The starting design was a 113-residue nanobody that sat against a largely helical face of a VapC family toxin, from a type II toxin-antitoxin system of Alphaproteobacteria.

Target sequence: MSIAVLDSSAFLALVYGETGGEIVAERCRNGLMSTVNYSEVLTKQVERSQLGGAVTRYAKFLEIAIVDFDRELAEATAQLRRITRDRGLSFGDRACLALAIREKGYVLTADQAWKGLDVGCDIEMIR

Starting nanobody: QVQLQESGGGLVQPGGSLRLSCAASGTILSIHNVGWYRQAPGKERELVASILSKSKKFYAESVEGRFTISRDNVKNTLYLQMNSLKPEDTAMYYCRDGPRDSWGQGTQVTVSS

The predicted pose of the binder on its target:
């Protein structure tokens, strides 16, 4: 059974109650998120204070592990640039992907730029 | 477009109960990601309870065990049963349909002795 690794867009869909957030709620218990993506999600929460506080509560509710972005992941993230450049995946997106590959998991995302990538792990769209 | 109208707020003593209703019209409430928020004076709006998915409901720690979210699909209505109310539950309570990013106008809950 593969471990779900969340990109920022998937976790934000849960936090803000967007379409697809229900898939995250059902599938991501004991999932993983890189500290890079966690910081992106917290940044968005700072910008949208009217829905405040939910990020930490949802991470705790789903028992999502926040995994440090270490030297190994930094190197893997850099190497992924070659095969993701044409899709415009950000540093944060590549950090998410590197974690998923290392952990032999799959990525959950709402971002259509990920669709159809052949990058060493499965990618599932939440919408 | 969905229109949301909250009701059932009021003044209640500590330890009391209220049931809030959110009647939806114009269309059917989203099946998932519908919930209740509250905002106390001088504070940011916060999530209280949500129906996240078919199998999962979320509650803020401050209300867990005291509040229950539910819905009635025939009446197209979302509910919040609020038991063992405390002064810190005093706030304007809002219903939200998340996928539609639609809010009600709010209903006031005041808990004081």
């Amino acid at each position: 059974m593969s471990i779900a690794v969340l990109d920022s867009s998937a976790f934000l869909a849960l936090v803000y109650g967007e379409t697809g957030g229900e898939i995250v709620a059902e599938r991501c218990r004991n999932g993983l998120m890189s500290t890079v993506n966690y910081s992106e999600v917290l940044t968005k929460q700072v910008e949208r204070s009217q829905l405040g506080g939910a990020v930490t509560r949802y991470a705790k509710f789903l028992e999502i592990a926040i995994v440090d972005f270490d030297r190994e992941l930094a190197e893997a993230t850099a190497q992924l640039r070659r095969i993701t450049r044409d899709r415009g995946l950000s540093f944060g997106d590549r950090a998410c992907l590197a974690l998923a590959i290392r952990e032999k998991g799959y990525v959950l995302t709402a971002d259509q730029a990920w669709k159809g990538l052949d990058v060493g792990c499965d990618i599932e769209m939440i919408r | 477009q969905v229109q949301l109208q909250e009701s059932g707020g009021g003044l209640v003593q500590p330890g009391g109960s209220l049931r809030l209703s959110c009647a939806a019209s114009g269309t059917i409430l989203s099946i998932h990601n519908v919930g209740w928020y509250r905002q106390a004076p001088g504070k940011e709006r916060e999530l209280v309870a949500s129906i996240l998915s078919k199998s999962k409901k979320f509650y803020a720690e401050s209300v867990e065990g005291r509040f229950t979210i539910s819905r009635d699909n025939v009446k197209n209505t979302l509910y919040l049963q609020m038991n063992s109310l405390k002064p810190e539950d005093t706030a304007m309570y809002y219903c939200r349909d998340g996928p539609r990013d639609s809010w009600g106008q709010g209903t006031q809950v005041t808990v004081s002795s």

All structures and binding effects described here were inferred by computation, not observed. Numbering runs sequentially along each chain rather than by an antibody scheme.

In the binder's CDR2, Leu52 and Phe58 lay against the target's Tyr58 and Phe61, while Ser53 and Ser55 hydrogen-bonded to target Glu26. CDR1 met target Glu22, and Arg96 of CDR3 reached the backbone of target Tyr16. The framework covered target Leu51 and formed salt bridges with target Arg57 and Lys60. Each new design was made from, and compared with, the best so far, called the incumbent.

The first design combined His32Lys with Lys54Asn, and predicted affinity fell. Lys32 lost the histidine's contact with target Glu22, although Asn54 gained a hydrogen bond to that residue's backbone. Elsewhere, binder Leu52 left target Ala25 and Tyr58, a loss of packing that may have outweighed the new polar contacts.

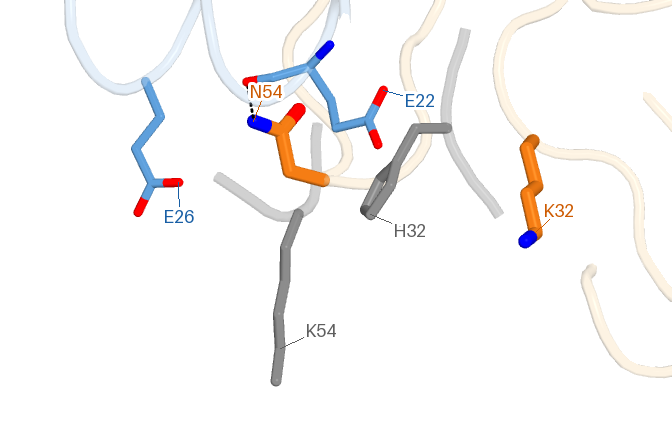
His32Lys and Lys54Asn near target Glu22 and Glu26, with old side chains gray, new ones orange and target residues blue. Here and below, any dashes link polar atoms that lie close in one sampled model; the discussion ignores those that don't recur across predictions.

With Asn33Lys and Gly98His, predicted affinity fell sharply. Asn33 had hydrogen-bonded to target Glu22 and the Glu18 backbone, and Gly98 had grazed target Gly17. Larger side chains may have crowded this target loop, but the variant could not be placed reliably.

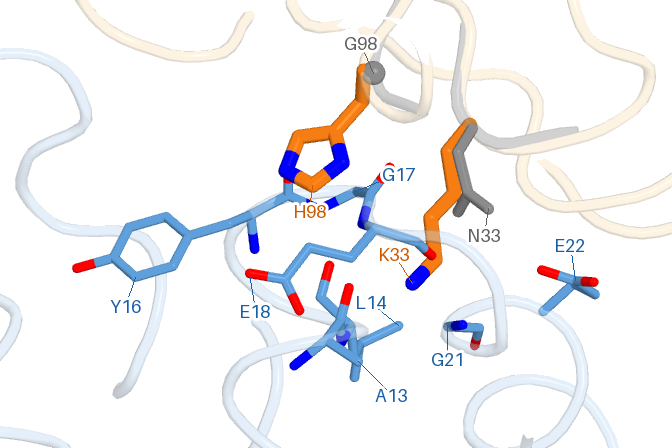
Asn33Lys and Gly98His, laid onto the incumbent's pose, near target Gly17, Glu18 and Glu22.

Ser50Gly with Ser55Ala brought a large fall in predicted affinity and left the binding mode uncertain. Each replacement removed a CDR2 hydroxyl: Ser50 had brushed target Tyr58, and Ser55 had bonded to target Glu26. Either loss could have mattered.

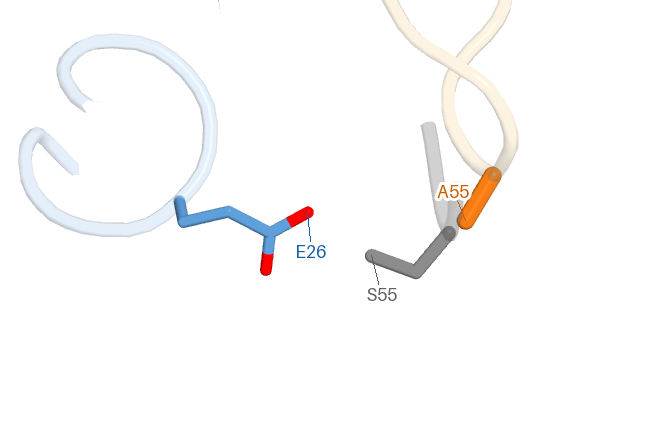
Ser55Ala beside target Glu26.

When Leu52Phe was paired with Phe58Asp, predicted affinity fell steeply. Both original residues had rested on target Tyr58 and Phe61. No dependable pose emerged, but burying a carboxylate against aromatic rings is generally costly, and the bulkier residue at 52 may not have fitted.

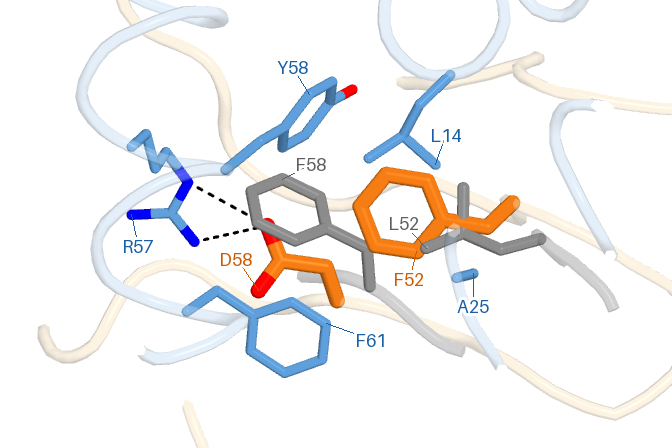
Leu52Phe and Phe58Asp near target Ala25, Arg57, Tyr58 and Phe61.

Asn33Gly and Ser55Arg came next, and predicted affinity rose. Glycine gave up the asparagine's hydrogen bonds, while Arg55 formed a salt bridge with target Glu26. The framework lost contact with target Leu51, but its Leu47 gained a backbone hydrogen bond with target Gly52. The charge pair or a reseating allowed by glycine could explain the gain. This design became the incumbent.

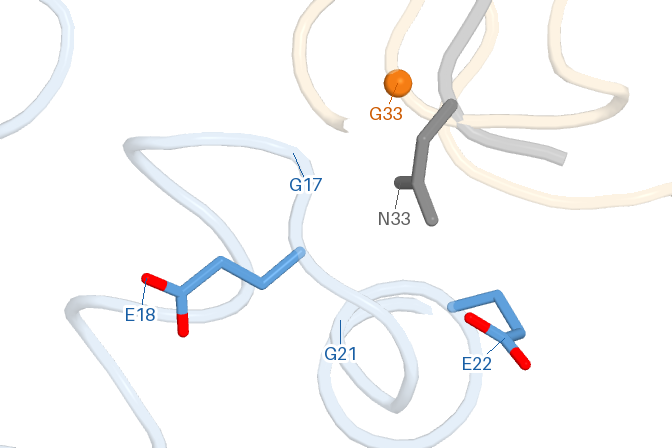
Asn33Gly near target Gly17, Glu18 and Glu22.

His32Tyr with Arg55Thr left predicted affinity essentially unchanged, and the incumbent stayed. Tyrosine leaned on target Glu22 as histidine had, and Thr55 traded the salt bridge with target Glu26 for hydrogen bonds. This suggested that position 55 did not require a positive charge.

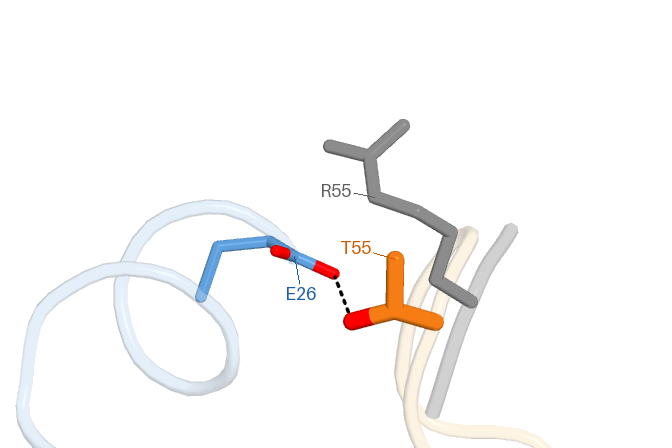
Arg55Thr beside target Glu26.

In the design carrying Arg55His and Arg96Leu, predicted affinity fell. His55 engaged target Glu26 much as threonine had, whereas Leu96 lost the hydrogen bond to the target's Tyr16 backbone and found no lasting partner. Position 96 was thus the likelier cause, though it was not changed alone.

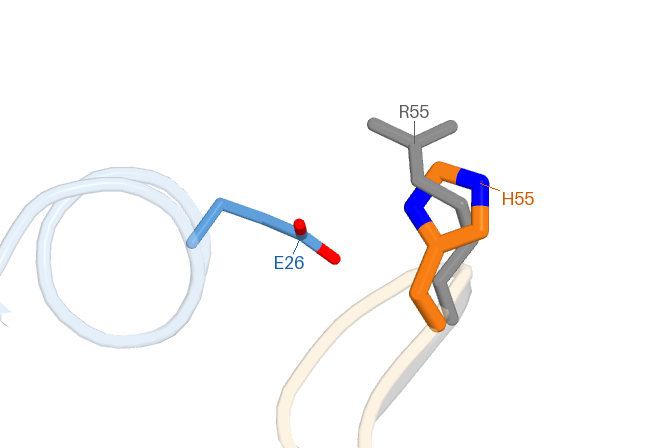
Arg55His beside target Glu26.

Ser53Thr together with Asp101Glu made predicted affinity fall greatly, with no trustworthy pose. Asp101 had made no steady target contact, but Ser53 had nestled against target Glu22 and Glu26, bonding to the latter. Threonine keeps the hydroxyl, so its extra methyl group may have lacked room.

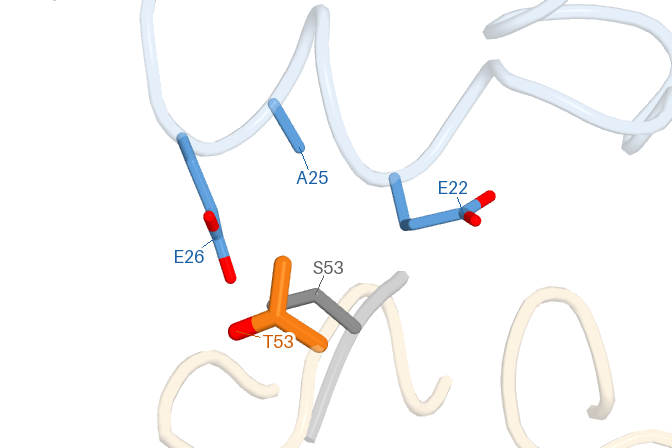
Ser53Thr near target Glu22, Ala25 and Glu26.

After Ser50Tyr and Phe58Trp, predicted affinity fell far below the incumbent's. Ser50 had by now been hydrogen-bonding to target Tyr58, which binder Phe58 also touched. Two larger side chains plausibly overfilled the space around that ring, although the complex could not be modelled with confidence.

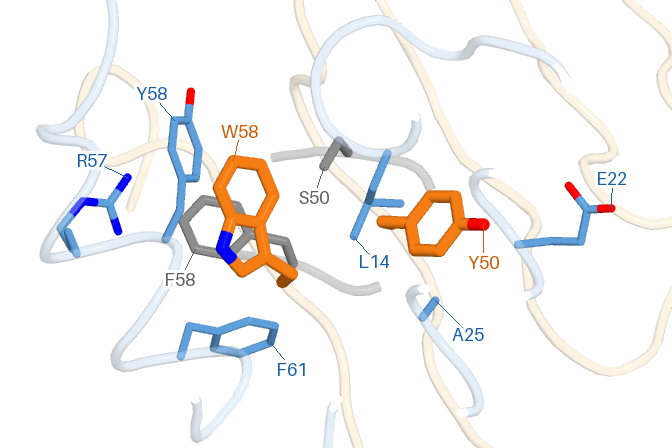
Ser50Tyr and Phe58Trp near target Arg57, Tyr58 and Phe61.

Phe58Met with Gly98Tyr produced a steep fall in predicted affinity and no reliable placement. Flexible methionine replaced a flat ring that had spanned target Arg57, Tyr58 and Phe61, and tyrosine added bulk where glycine had skimmed target Tyr16 and Gly17. Their effects could not be separated.

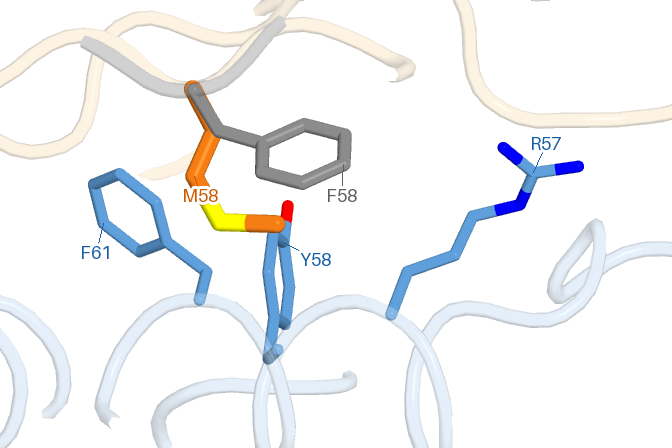
Phe58Met, laid onto the incumbent's pose, near target Arg57, Tyr58 and Phe61.

His32Tyr was then joined to Ser53Tyr; predicted affinity fell sharply, and the pose became uncertain. Since Tyr32 had been tolerated earlier, suspicion rested on position 53, where a large ring replaced the small serine beside target Glu22 and Glu26.

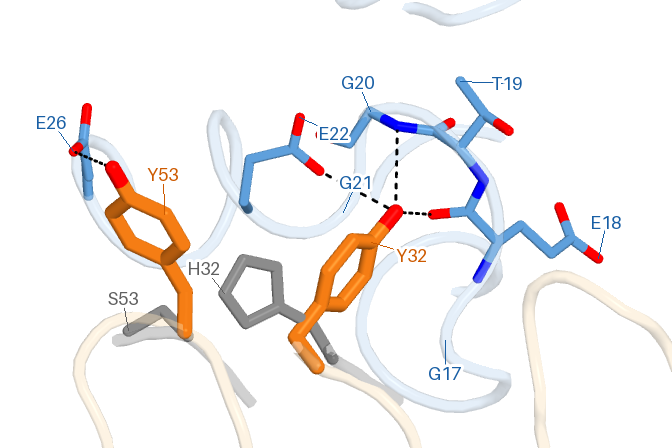
His32Tyr and Ser53Tyr near target Gly21, Glu22 and Glu26.

With His32Tyr and Pro99Glu, predicted affinity rose. Tyr32 kept the contact with target Glu22. Pro99 had simply rested on target Gly17, whereas Glu99 made a backbone-to-backbone hydrogen bond with it and also bonded to target Thr19. Proline lacks an amide hydrogen and restricts the backbone, so replacing it may have let the loops pair. Binder Tyr37, Arg96 and Trp103 also closed around target Leu51. Both replacements were carried forward.

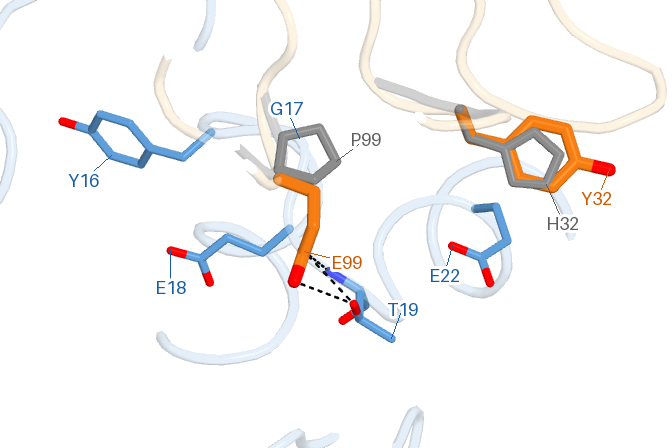
His32Tyr and Pro99Glu near target Gly17, Thr19 and Glu22.

Arg55Ser and Lys56Ile gave a rise in predicted affinity. The restored serine lost the salt bridge but hydrogen-bonded to target Glu26. Ile56 gave up lysine's bond to the target's Ala25 backbone and lay against target Ala25, Glu26 and Phe61. A branched hydrocarbon probably suited this partly nonpolar patch, though neither replacement was tested alone. The design became the new incumbent.

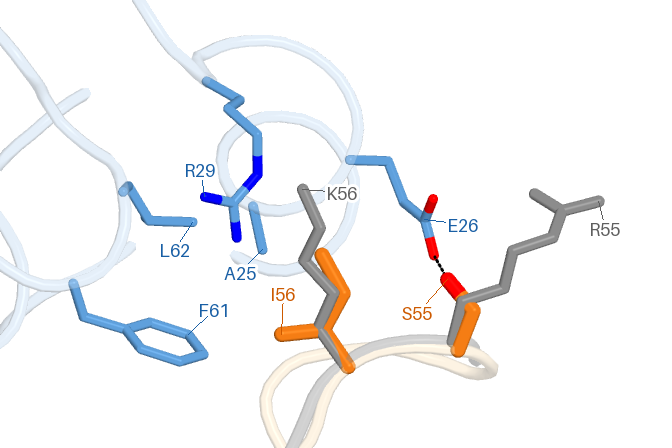
Arg55Ser and Lys56Ile near target Ala25, Glu26 and Phe61.

For Ser53Asn with Arg96Tyr, predicted affinity fell heavily, and no convincing pose was found. Asparagine may have been too large for the serine's place by target Glu26, while tyrosine removed an arginine that had bonded to target Tyr16 and touched target Leu51.

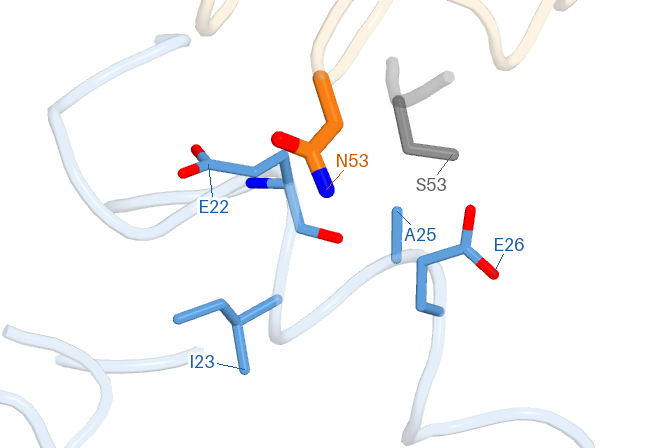
Ser53Asn, laid onto the incumbent's pose, near target Glu22 and Glu26.

Gly33Asp and Leu52Asp led to a large fall in predicted affinity. The new geometry was unresolved, but in the incumbent's arrangement one carboxylate would have approached the acidic target Glu22, and the other would have replaced leucine's hydrophobic contact with target Leu14 and Tyr58.

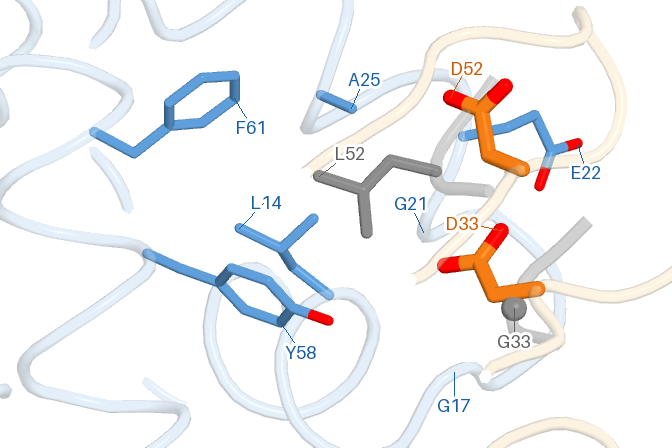
Gly33Asp and Leu52Asp, laid onto the incumbent's pose, near target Leu14, Gly17, Glu22 and Tyr58.

When Leu52Arg accompanied Glu99Tyr, predicted affinity fell steeply, without a dependable pose. Arginine put a long, charged side chain where leucine had met target Leu14 and Tyr58, and tyrosine may have disturbed the hydrogen bond to target Thr19.

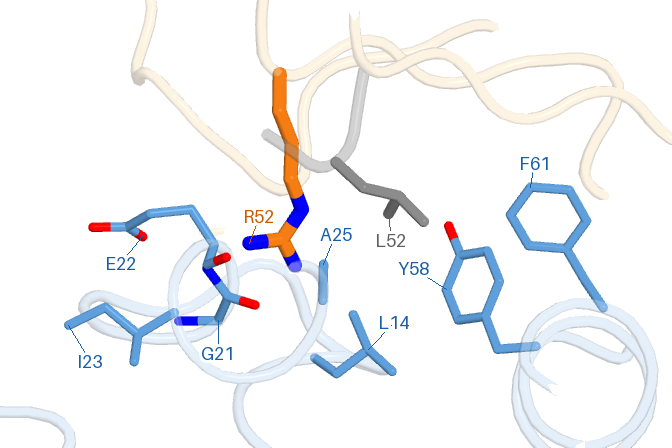
Leu52Arg, laid onto the incumbent's pose, near target Leu14, Ala25 and Tyr58.

Leu52Phe with Ser53Thr made predicted affinity fall far, and the binder's position became doubtful. Position 52 stayed hydrophobic, as suited target Leu14 and Tyr58, and position 53 kept a hydroxyl for target Glu26. The result therefore pointed to size and shape as constraints here.

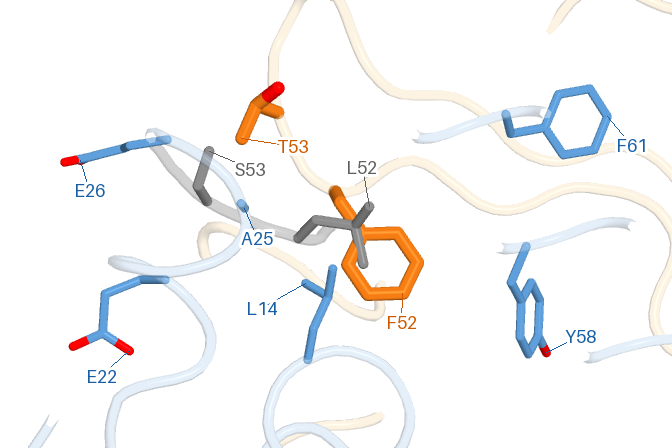
Leu52Phe and Ser53Thr near target Leu14, Glu22, Glu26 and Tyr58.

With Leu52Arg and Arg96Tyr, predicted affinity fell sharply. No secure pose was available to explain it, but leucine's packing against target Leu14 and Tyr58 and arginine's bond to target Tyr16 were both at risk.

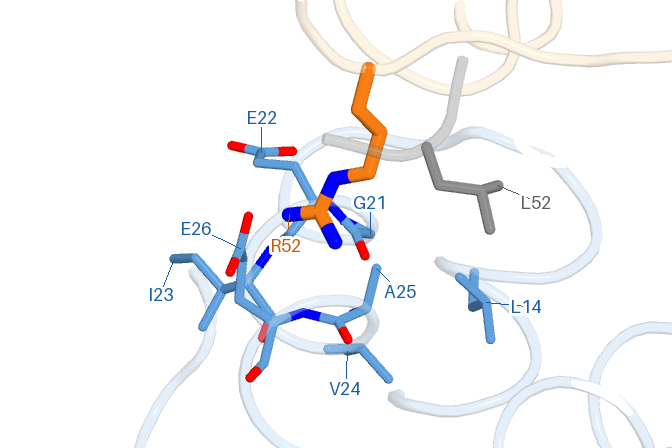
Leu52Arg, laid onto the incumbent's pose, near target Leu14, Glu22 and Ala25.

The best design overall was the incumbent established by Arg55Ser and Lys56Ile. It differed from the start by His32Tyr, Asn33Gly, Lys56Ile and Pro99Glu, with a confidently modelled interface and far higher predicted affinity.

Final nanobody: QVQLQESGGGLVQPGGSLRLSCAASGTILSIYGVGWYRQAPGKERELVASILSKSIKFYAESVEGRFTISRDNVKNTLYLQMNSLKPEDTAMYYCRDGERDSWGQGTQVTVSS

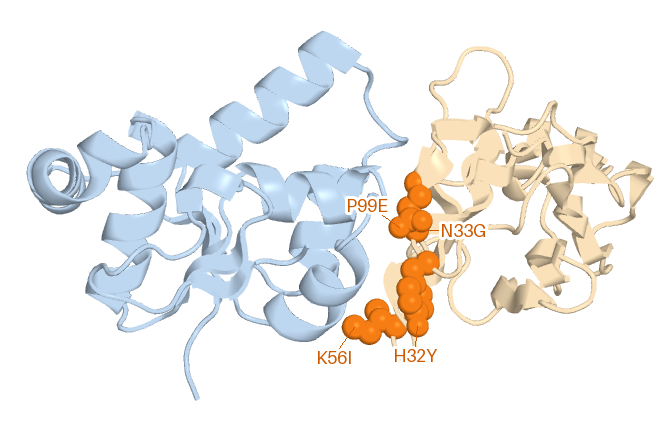
The final complex, with the target pale blue, the binder pale orange and the side chains that differ from the start as orange spheres.

Against this target, the predictions favored a closely fitted hydrophobic CDR2, with Leu52, Ile56 and Phe58 covering the target's Leu14, Ala25, Tyr58 and Phe61. Target Glu26 was best served by a small serine at binder position 53 and a hydrogen-bonding residue at the more tolerant position 55. In CDR3, Arg96 and Glu99 bonded to the target backbone at Tyr16 and Gly17, while the favored CDR1 had an aromatic residue at 32 and glycine at 33. The framework contributed too: Tyr37, Leu47 and Trp103 lay around target Leu51 and Gly52, and Glu46 and Glu61 paired with target Arg57 and Lys60.

The predictions disfavored, in the binder, charge or extra bulk at 52, larger residues at 53 or 98, charge at 33, and loss of Ser50, Phe58 or Arg96. Because every design changed two residues at once, these preferences for individual positions remained inferences.